Designing a minibinder against endonuclease MutS2

How does a small protein grip a helix that offers so little to hold? This site on endonuclease MutS2 from Hyphomicrobiales is rich in alanine and includes a glycine, with charged side chains and histidines nearby. A binder must fit against the low, nonpolar surface while accommodating polar groups that are content in water.

Target sequence: MRTALRRGSRSVDASIDLHGMRQAEAHAALIGFLHRSRAAGHAVVLVVTGKGGGGGDPYAERGVLRRSVPHWLQLPELRPLVVGFEEAAHHHGGGGALYIRLRRR

Starting binder, 76 residues: SAERLVRIIEEKAKNPTEKRIDNMFDVLVALYYAAPNSEPFKRGLKVLEEVLKNGGKLSPIAERFYQRFLKLVAAN

Folding the sequences together gives this model.
Amino acid sequence: MRTALRRGSRSVDASIDLHGMRQAEAHAALIGFLHRSRAAGHAVVLVVTGKGGGGGDPYAERGVLRRSVPHWLQLPELRPLVVGFEEAAHHHGGGGALYIRLRRR
Amino acid sequence: SAERLVRIIEEKAKNPTEKRIDNMFDVLVALYYAAPNSEPFKRGLKVLEEVLKNGGKLSPIAERFYQRFLKLVAAN
């Protein structure tokens, strides 16, 4: 066990920030990011969704990306790429991010 | 839809910061898997290529995968 991993300082191979994006853009960006990351041989990546509510986009619904990303990860187009996911440690800016473990090629 | 995705790429090209260029590439990859060799995909690829040709830069991580992506596209 590596001590650094326990505090949410997990070694992540890449990250993407989806907060503030509308759903269609965020979904496409996530798909592209996960394909690129898996092709790179990355094991764990971070996806920032934001906590929702009060985002810079006046049309953003509270928590839409935070709720949608877990759903999208389980759909057929992404499920083959993903071993699992979990919310990031709260003390690194709180909720609104997910660690995603990618399936090896 | 494929047309919506290429419009996102075209919008990002208007102010191509490093983060926006990486986002263009991510959307282009999604477009490839949704509609390979389609007219919207070919448009999106050309837009990204022009941005890079004109001095835009992908992040180092994205750049490495862009080169592999081009080989994947060429093989199909």
């Amino acid at each position: 066990m590596r001590t650094a991993l326990r505090r949410g300082s997990r070694s992540v191979d890449a990250s993407i920030d989806l907060h503030g994006m509308r759903q269609a853009e965020a979904h496409a960006a996530l798909i592209g990011f996960l394909h690129r990351s898996r092709a790179a041989g990355h094991a764990v990546v971070l996806v920032v969704t934001g906590k929702g509510g009060g985002g810079g986009d006046p049309y953003a619904e509270r928590g839409v990306l935070r709720r949608s990303v877990p759903h999208w990860l389980q759909l057929p187009e992404l499920r083959p790429l993903v071993v699992g996911f979990e919310e990031a440690a709260h003390h690194h800016g709180g909720g609104g991010a997910l660690y995603i473990r990618l399936r090896r090629r | 839809s494929a047309e919506r995705l290429v419009r996102i790429i075209e919008e990002k090209a208007k102010n191509p910061t490093e983060k926006r260029i990486d986002n263009m590439f991510d959307v282009l990859v999604a477009l490839y898997y949704a509609a390979p060799n389609s007219e919207p995909f070919k448009r999106g690829l050309k837009v990204l290529e022009e941005v890079l040709k004109n001095g835009g830069k992908l992040s180092p991580i994205a750049e490495r995968f862009y080169q592999r992506f081009l080989k994947l596209v060429a093989a199909n």

All structures and outcomes here are computed, so each change in binding is a prediction and not a measurement. Each variant is built on, and compared with, the best design so far, called the template.

What does Asn23Glu/Phe25Asp do in the binder's second helix? Asn23 grazes target Met21 and Glu25, while Phe25 rests against target Arg36.

Result: The variant is expected to be a weaker binder, and no reliable pose emerges. Lost aromatic packing or repulsion from target Glu25 could contribute.

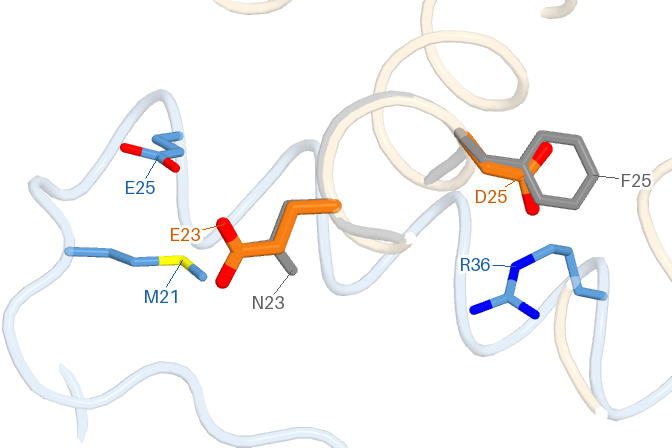
Asn23Glu/Phe25Asp overlaid on the template's pose near target Met21, Glu25 and Arg36, with old side chains gray, new ones orange and target residues blue. The close-ups each come from a single predicted structure, whose polar contacts are dashed; some don't hold up in repeat predictions, and the text doesn't count them.

What about Phe25Tyr alone, which adds a hydroxyl to the ring lying against target Arg36?

Result: The calculation disfavors it. The binder's placement is uncertain, but the hydroxyl may be costly to strip of water.

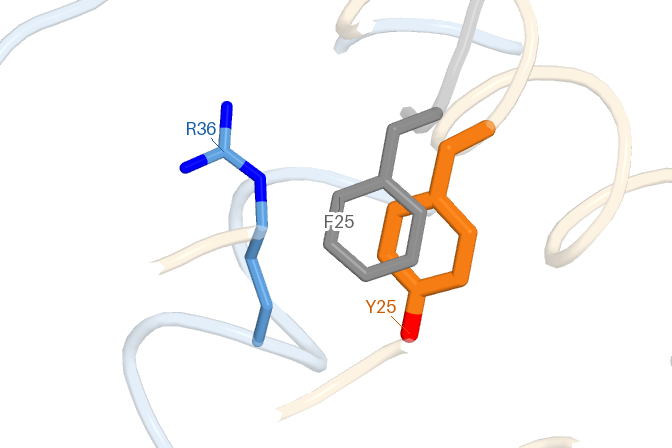
Phe25Tyr beside target Arg36.

Binder Asp26 touches target Ala29, Gly32 and Phe33 and forms a salt bridge with Arg36. How does Asp26Thr fare?

Result: It is predicted to diminish binding, with no dependable pose. Neutral threonine cannot form a salt bridge, which probably explains the loss.

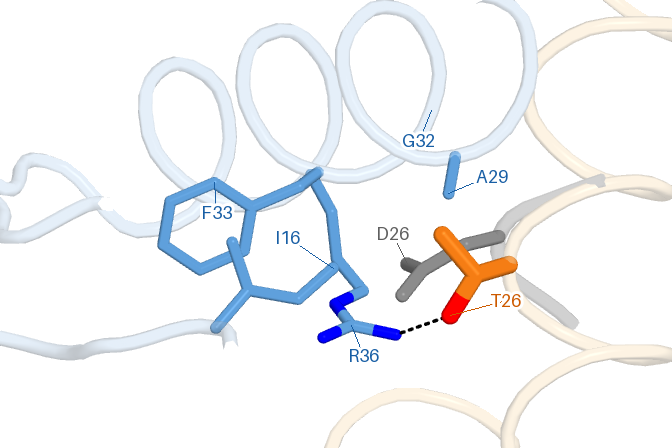
Asp26Thr among target Ala29, Gly32, Phe33 and Arg36.

What follows from Lys19His/Tyr33Leu? Binder Lys19 pairs with the charge of target Asp17, and Tyr33 lies against target His35.

Result: This variant comes out far ahead in the prediction and becomes the template. Leu33 keeps the His35 contact, while His19 has no steady partner. Binder Val27 gains target Ala29, and Phe65 loses target Ala40. This comparison alone cannot divide the credit.

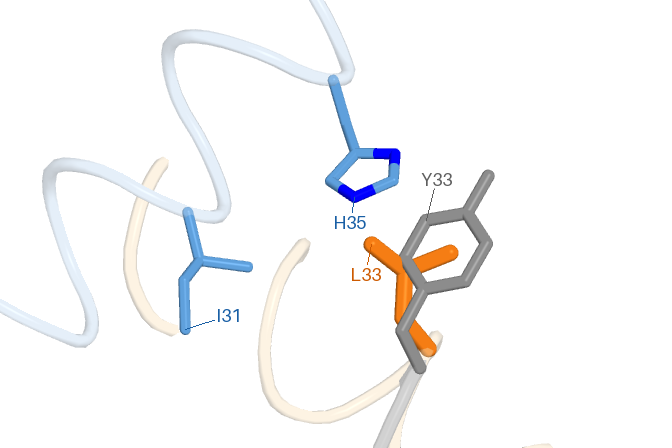
Tyr33Leu beside target Ile31 and His35.

What if Leu33Tyr restores the ring beside target His35, while binder His19 stays?

Result: A much weaker binder is expected, with no settled pose. This isolates position 33 and points to leucine as the main source of the preceding gain, perhaps through a better fit.

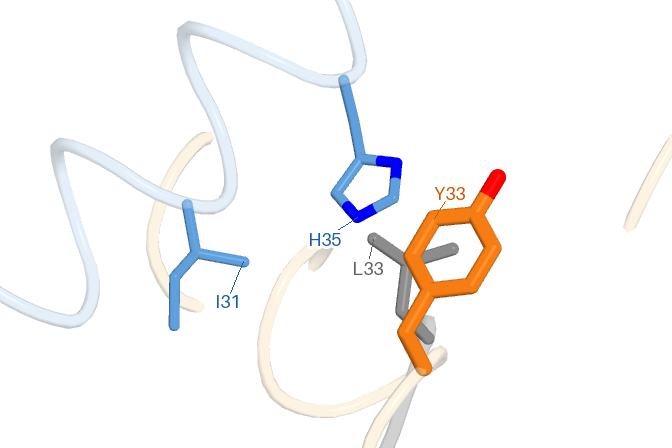
Leu33Tyr beside target Ile31 and His35.

Binder Asn23 now touches target Met21, and Arg68, in the fourth helix, hydrogen-bonds to the backbone of target Ala39. What does Asn23Tyr/Arg68Pro do?

Result: It is strongly disfavored by the calculation and cannot be placed reliably. Proline may disrupt the helix and tyrosine may crowd the interface, but their effects are inseparable here.

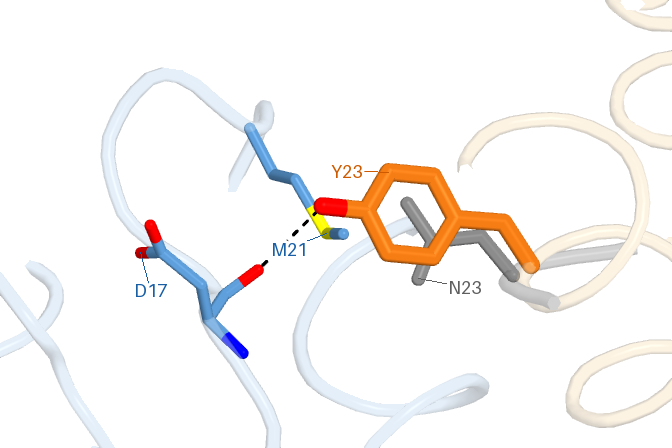
Asn23Tyr near target Asp17 and Met21.

How about Asp26Glu/Leu33Glu, changing the binder's partners for target Arg36 and His35?

Result: The pair falls far behind in the prediction, without a trustworthy pose. A longer acid might misalign the salt bridge, and a charge at 33 might spoil nonpolar packing.

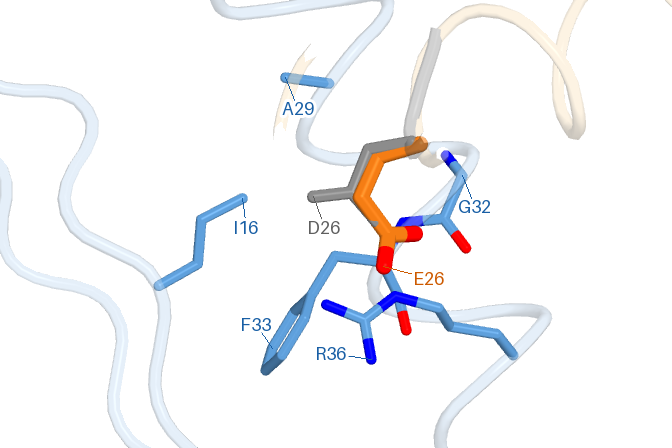
Asp26Glu overlaid on the template's pose near target Ala29, Gly32, Phe33 and Arg36.

What happens when Leu33Ala shortens the side chain facing target His35?

Result: Binding is predicted to diminish sharply. No convincing pose emerges, and a lone methyl group probably cannot reach far enough.

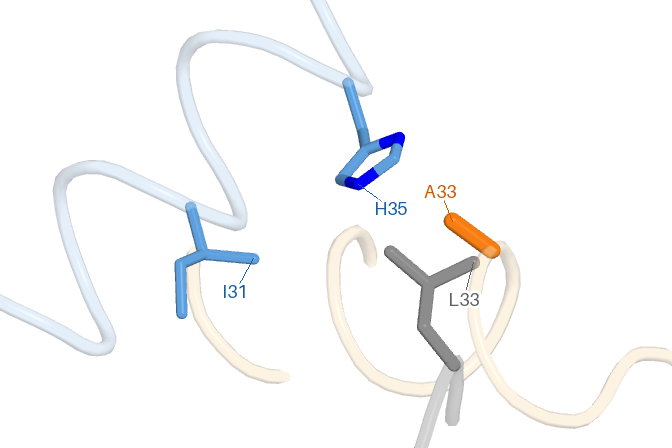
Leu33Ala near target Ile31 and His35.

And Leu33Phe, which offers target His35 a ring with no hydroxyl?

Result: A far weaker binder is expected. The ring touches His35, but binder Asn23, Phe25 and Asp26 lose their packing against target Met21, Arg36 and Phe33, respectively. Aromatic bulk may displace the helix, which would also account for tyrosine.

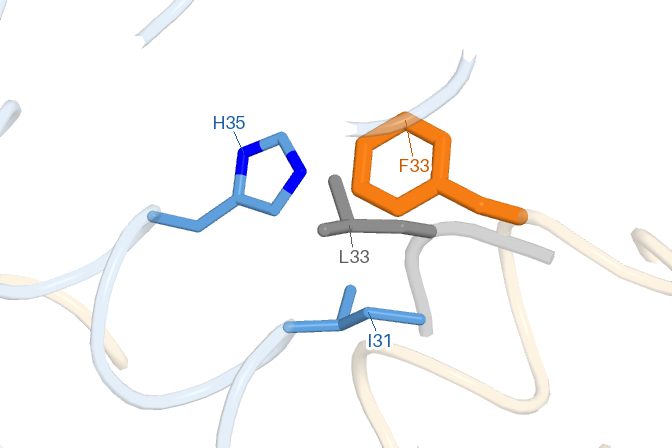
Leu33Phe beside target Ile31 and His35.

What does Arg68Leu do, given the arginine's hydrogen bond to the backbone of target Ala39?

Result: It comes out behind in the prediction. Leu68 finds no lasting contact, and losing the hydrogen bond is a plausible cause.

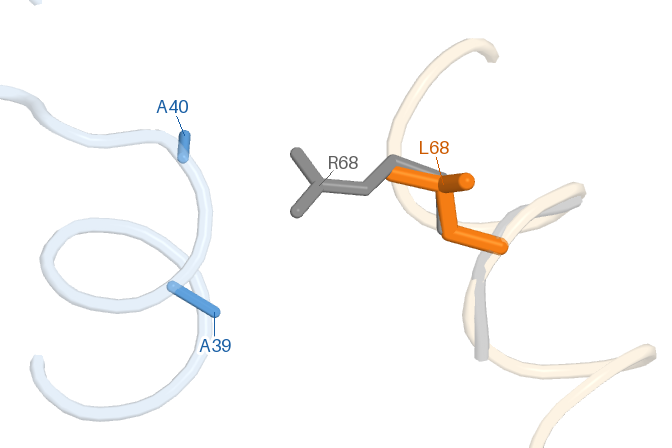
Arg68Leu near target Ala39 and Ala40.

How does Asn23Thr fare, putting a compact, branched side chain at the contact with target Met21?

Result: It is predicted to boost binding and joins the template. Thr23 touches target Met21 and Glu25, and binder His19 gains a hydrogen bond to the backbone of target Asp17. Threonine may seat this end of the helix more closely.

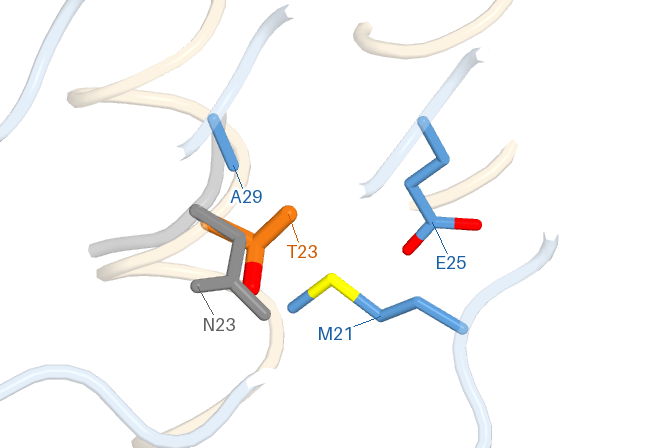
Asn23Thr among target Met21, Glu25 and Ala29.

Binder Leu33 meets target His35, while Ala62 only brushes target Arg36. What should we expect of Leu33Ile/Ala62Lys?

Result: The calculation heavily disfavors it and leaves the pose unresolved. Isoleucine branches nearer the backbone, and lysine could repel Arg36; either might be responsible.

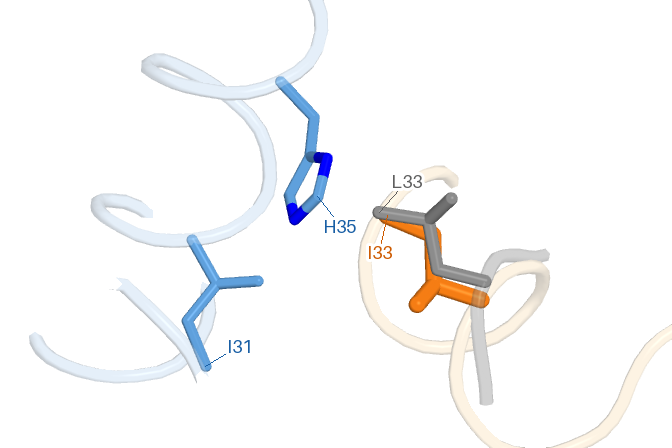
Leu33Ile beside target Ile31 and His35.

What about Val29Gln/Ala30Asn? Binder Val29 covers target Gly32, and Ala30 sits against target Ala28 and Ile31.

Result: The pair is predicted to diminish binding greatly, and its placement is uncertain. Larger, polar side chains probably lack room and hydrogen-bond partners where the helices meet.

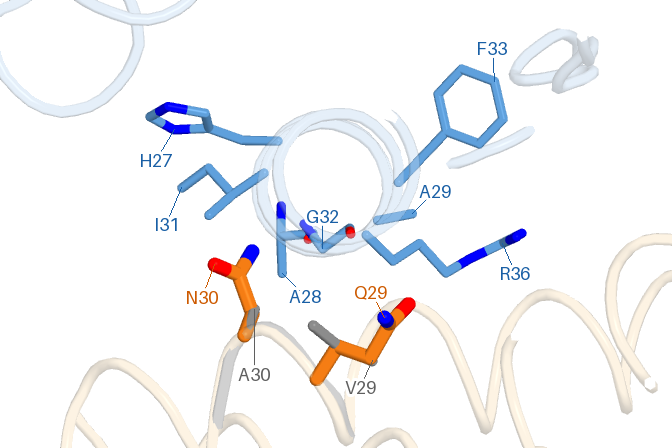
Val29Gln/Ala30Asn overlaid on the template's pose near target Ala28, Ile31 and Gly32.

Where does Leu33Pro/Phe65Val lead? Binder Leu33 contacts target His35, and Phe65 lies against target Arg36, Ala40 and His42.

Result: It lands far behind in the prediction, lacking a credible pose. Proline may distort the second helix, and valine's own effect cannot be read.

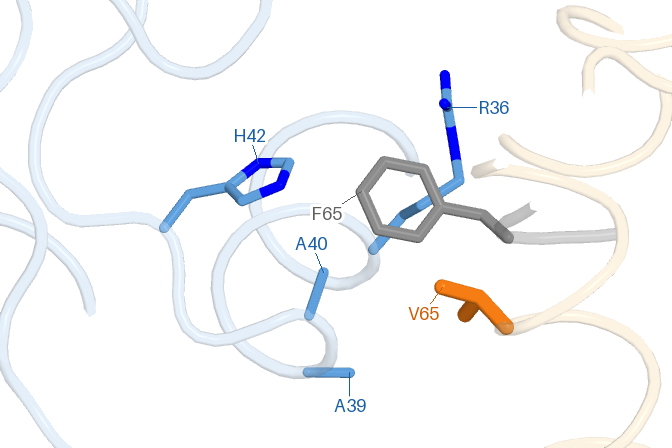
Phe65Val near target Arg36, Ala40 and His42.

What if Phe65Asp replaces that ring with an acid beside target Arg36, Ala40 and His42?

Result: The calculation favors it, and it is carried forward. Asp65 rests against Arg36, forms a salt bridge with it and hydrogen-bonds to His42, while binder Arg68 gains contact with target Ala40. Polar partnerships appear to suit this patch better than nonpolar packing alone.

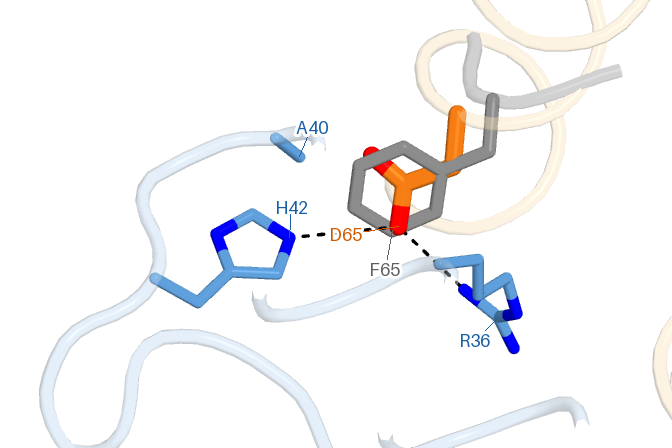
Phe65Asp beside target Arg36, Ala40 and His42.

Lys12, in the binder's first helix, forms a salt bridge with target Glu25, as Asp65 does with target Arg36. What does Lys12Tyr/Asp65His do?

Result: Predicted binding is about the same, and the template stays. Tyr12 hydrogen-bonds to target Glu25, while His65 hydrogen-bonds to target Arg36 and His42 and touches Ala40. These contacts may replace the salt bridges, or opposing effects may cancel.

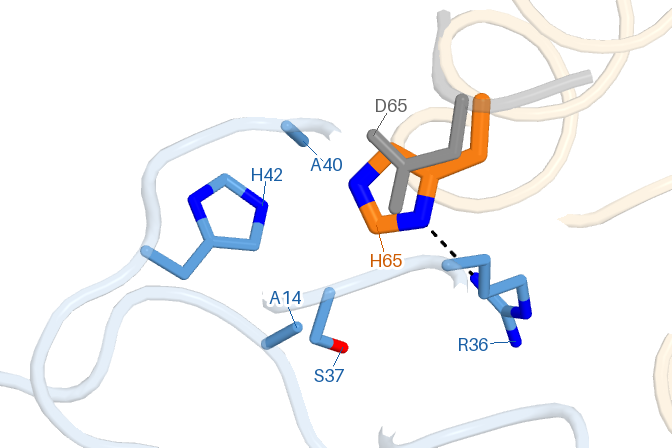
Asp65His among target Arg36, Ala40 and His42.

How does Lys12Leu/Arg68Glu compare, changing the binder's salt bridge to target Glu25 and its contact with target Ala40?

Result: It comes out roughly level in the prediction and is not kept. Leu12 scarcely reaches Glu25, Glu68 has no steady partner, and binder His19 gains packing against target Asp17. Arg68 may matter less in this template, where it already lacks its hydrogen bond to target Ala39.

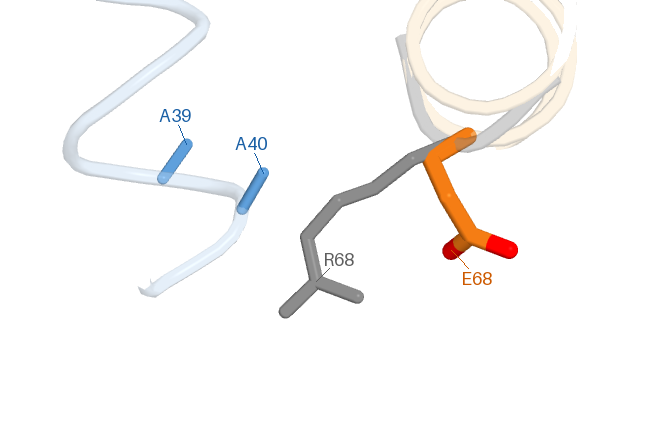
Arg68Glu near target Ala39 and Ala40.

The best design carries Lys19His/Asn23Thr/Tyr33Leu/Phe65Asp. It has a confidently modelled interface and is expected to be a much stronger binder than the start.

Final sequence: SAERLVRIIEEKAKNPTEHRIDTMFDVLVALYLAAPNSEPFKRGLKVLEEVLKNGGKLSPIAERDYQRFLKLVAAN

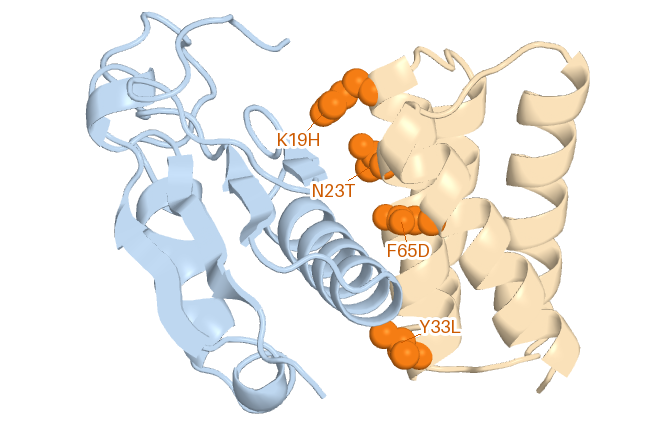
The final complex, with the target pale blue, the binder pale orange and side chains that differ from the start as orange spheres.

What, then, does this target want? The predictions favor a closely fitted second helix, with leucine at binder position 33 against target His35; alanine and both aromatic rings tried there fare much worse. They also favor keeping binder Val29 and Ala30, tested only together, over target Gly32 and Ile31, and placing threonine at 23 beside target Met21.

Around target Arg36, the predictions favor phenylalanine at binder position 25 and aspartates at 26 and 65, the last also reaching target His42. Histidine may serve at 65, and binder positions 12 and 68 appear tolerant in the final template, though that evidence comes from paired substitutions. The calculations argue against removing the charge at 26, adding a hydroxyl at 25 and, less certainly, putting larger polar groups where the helices meet or proline within the contacting helices.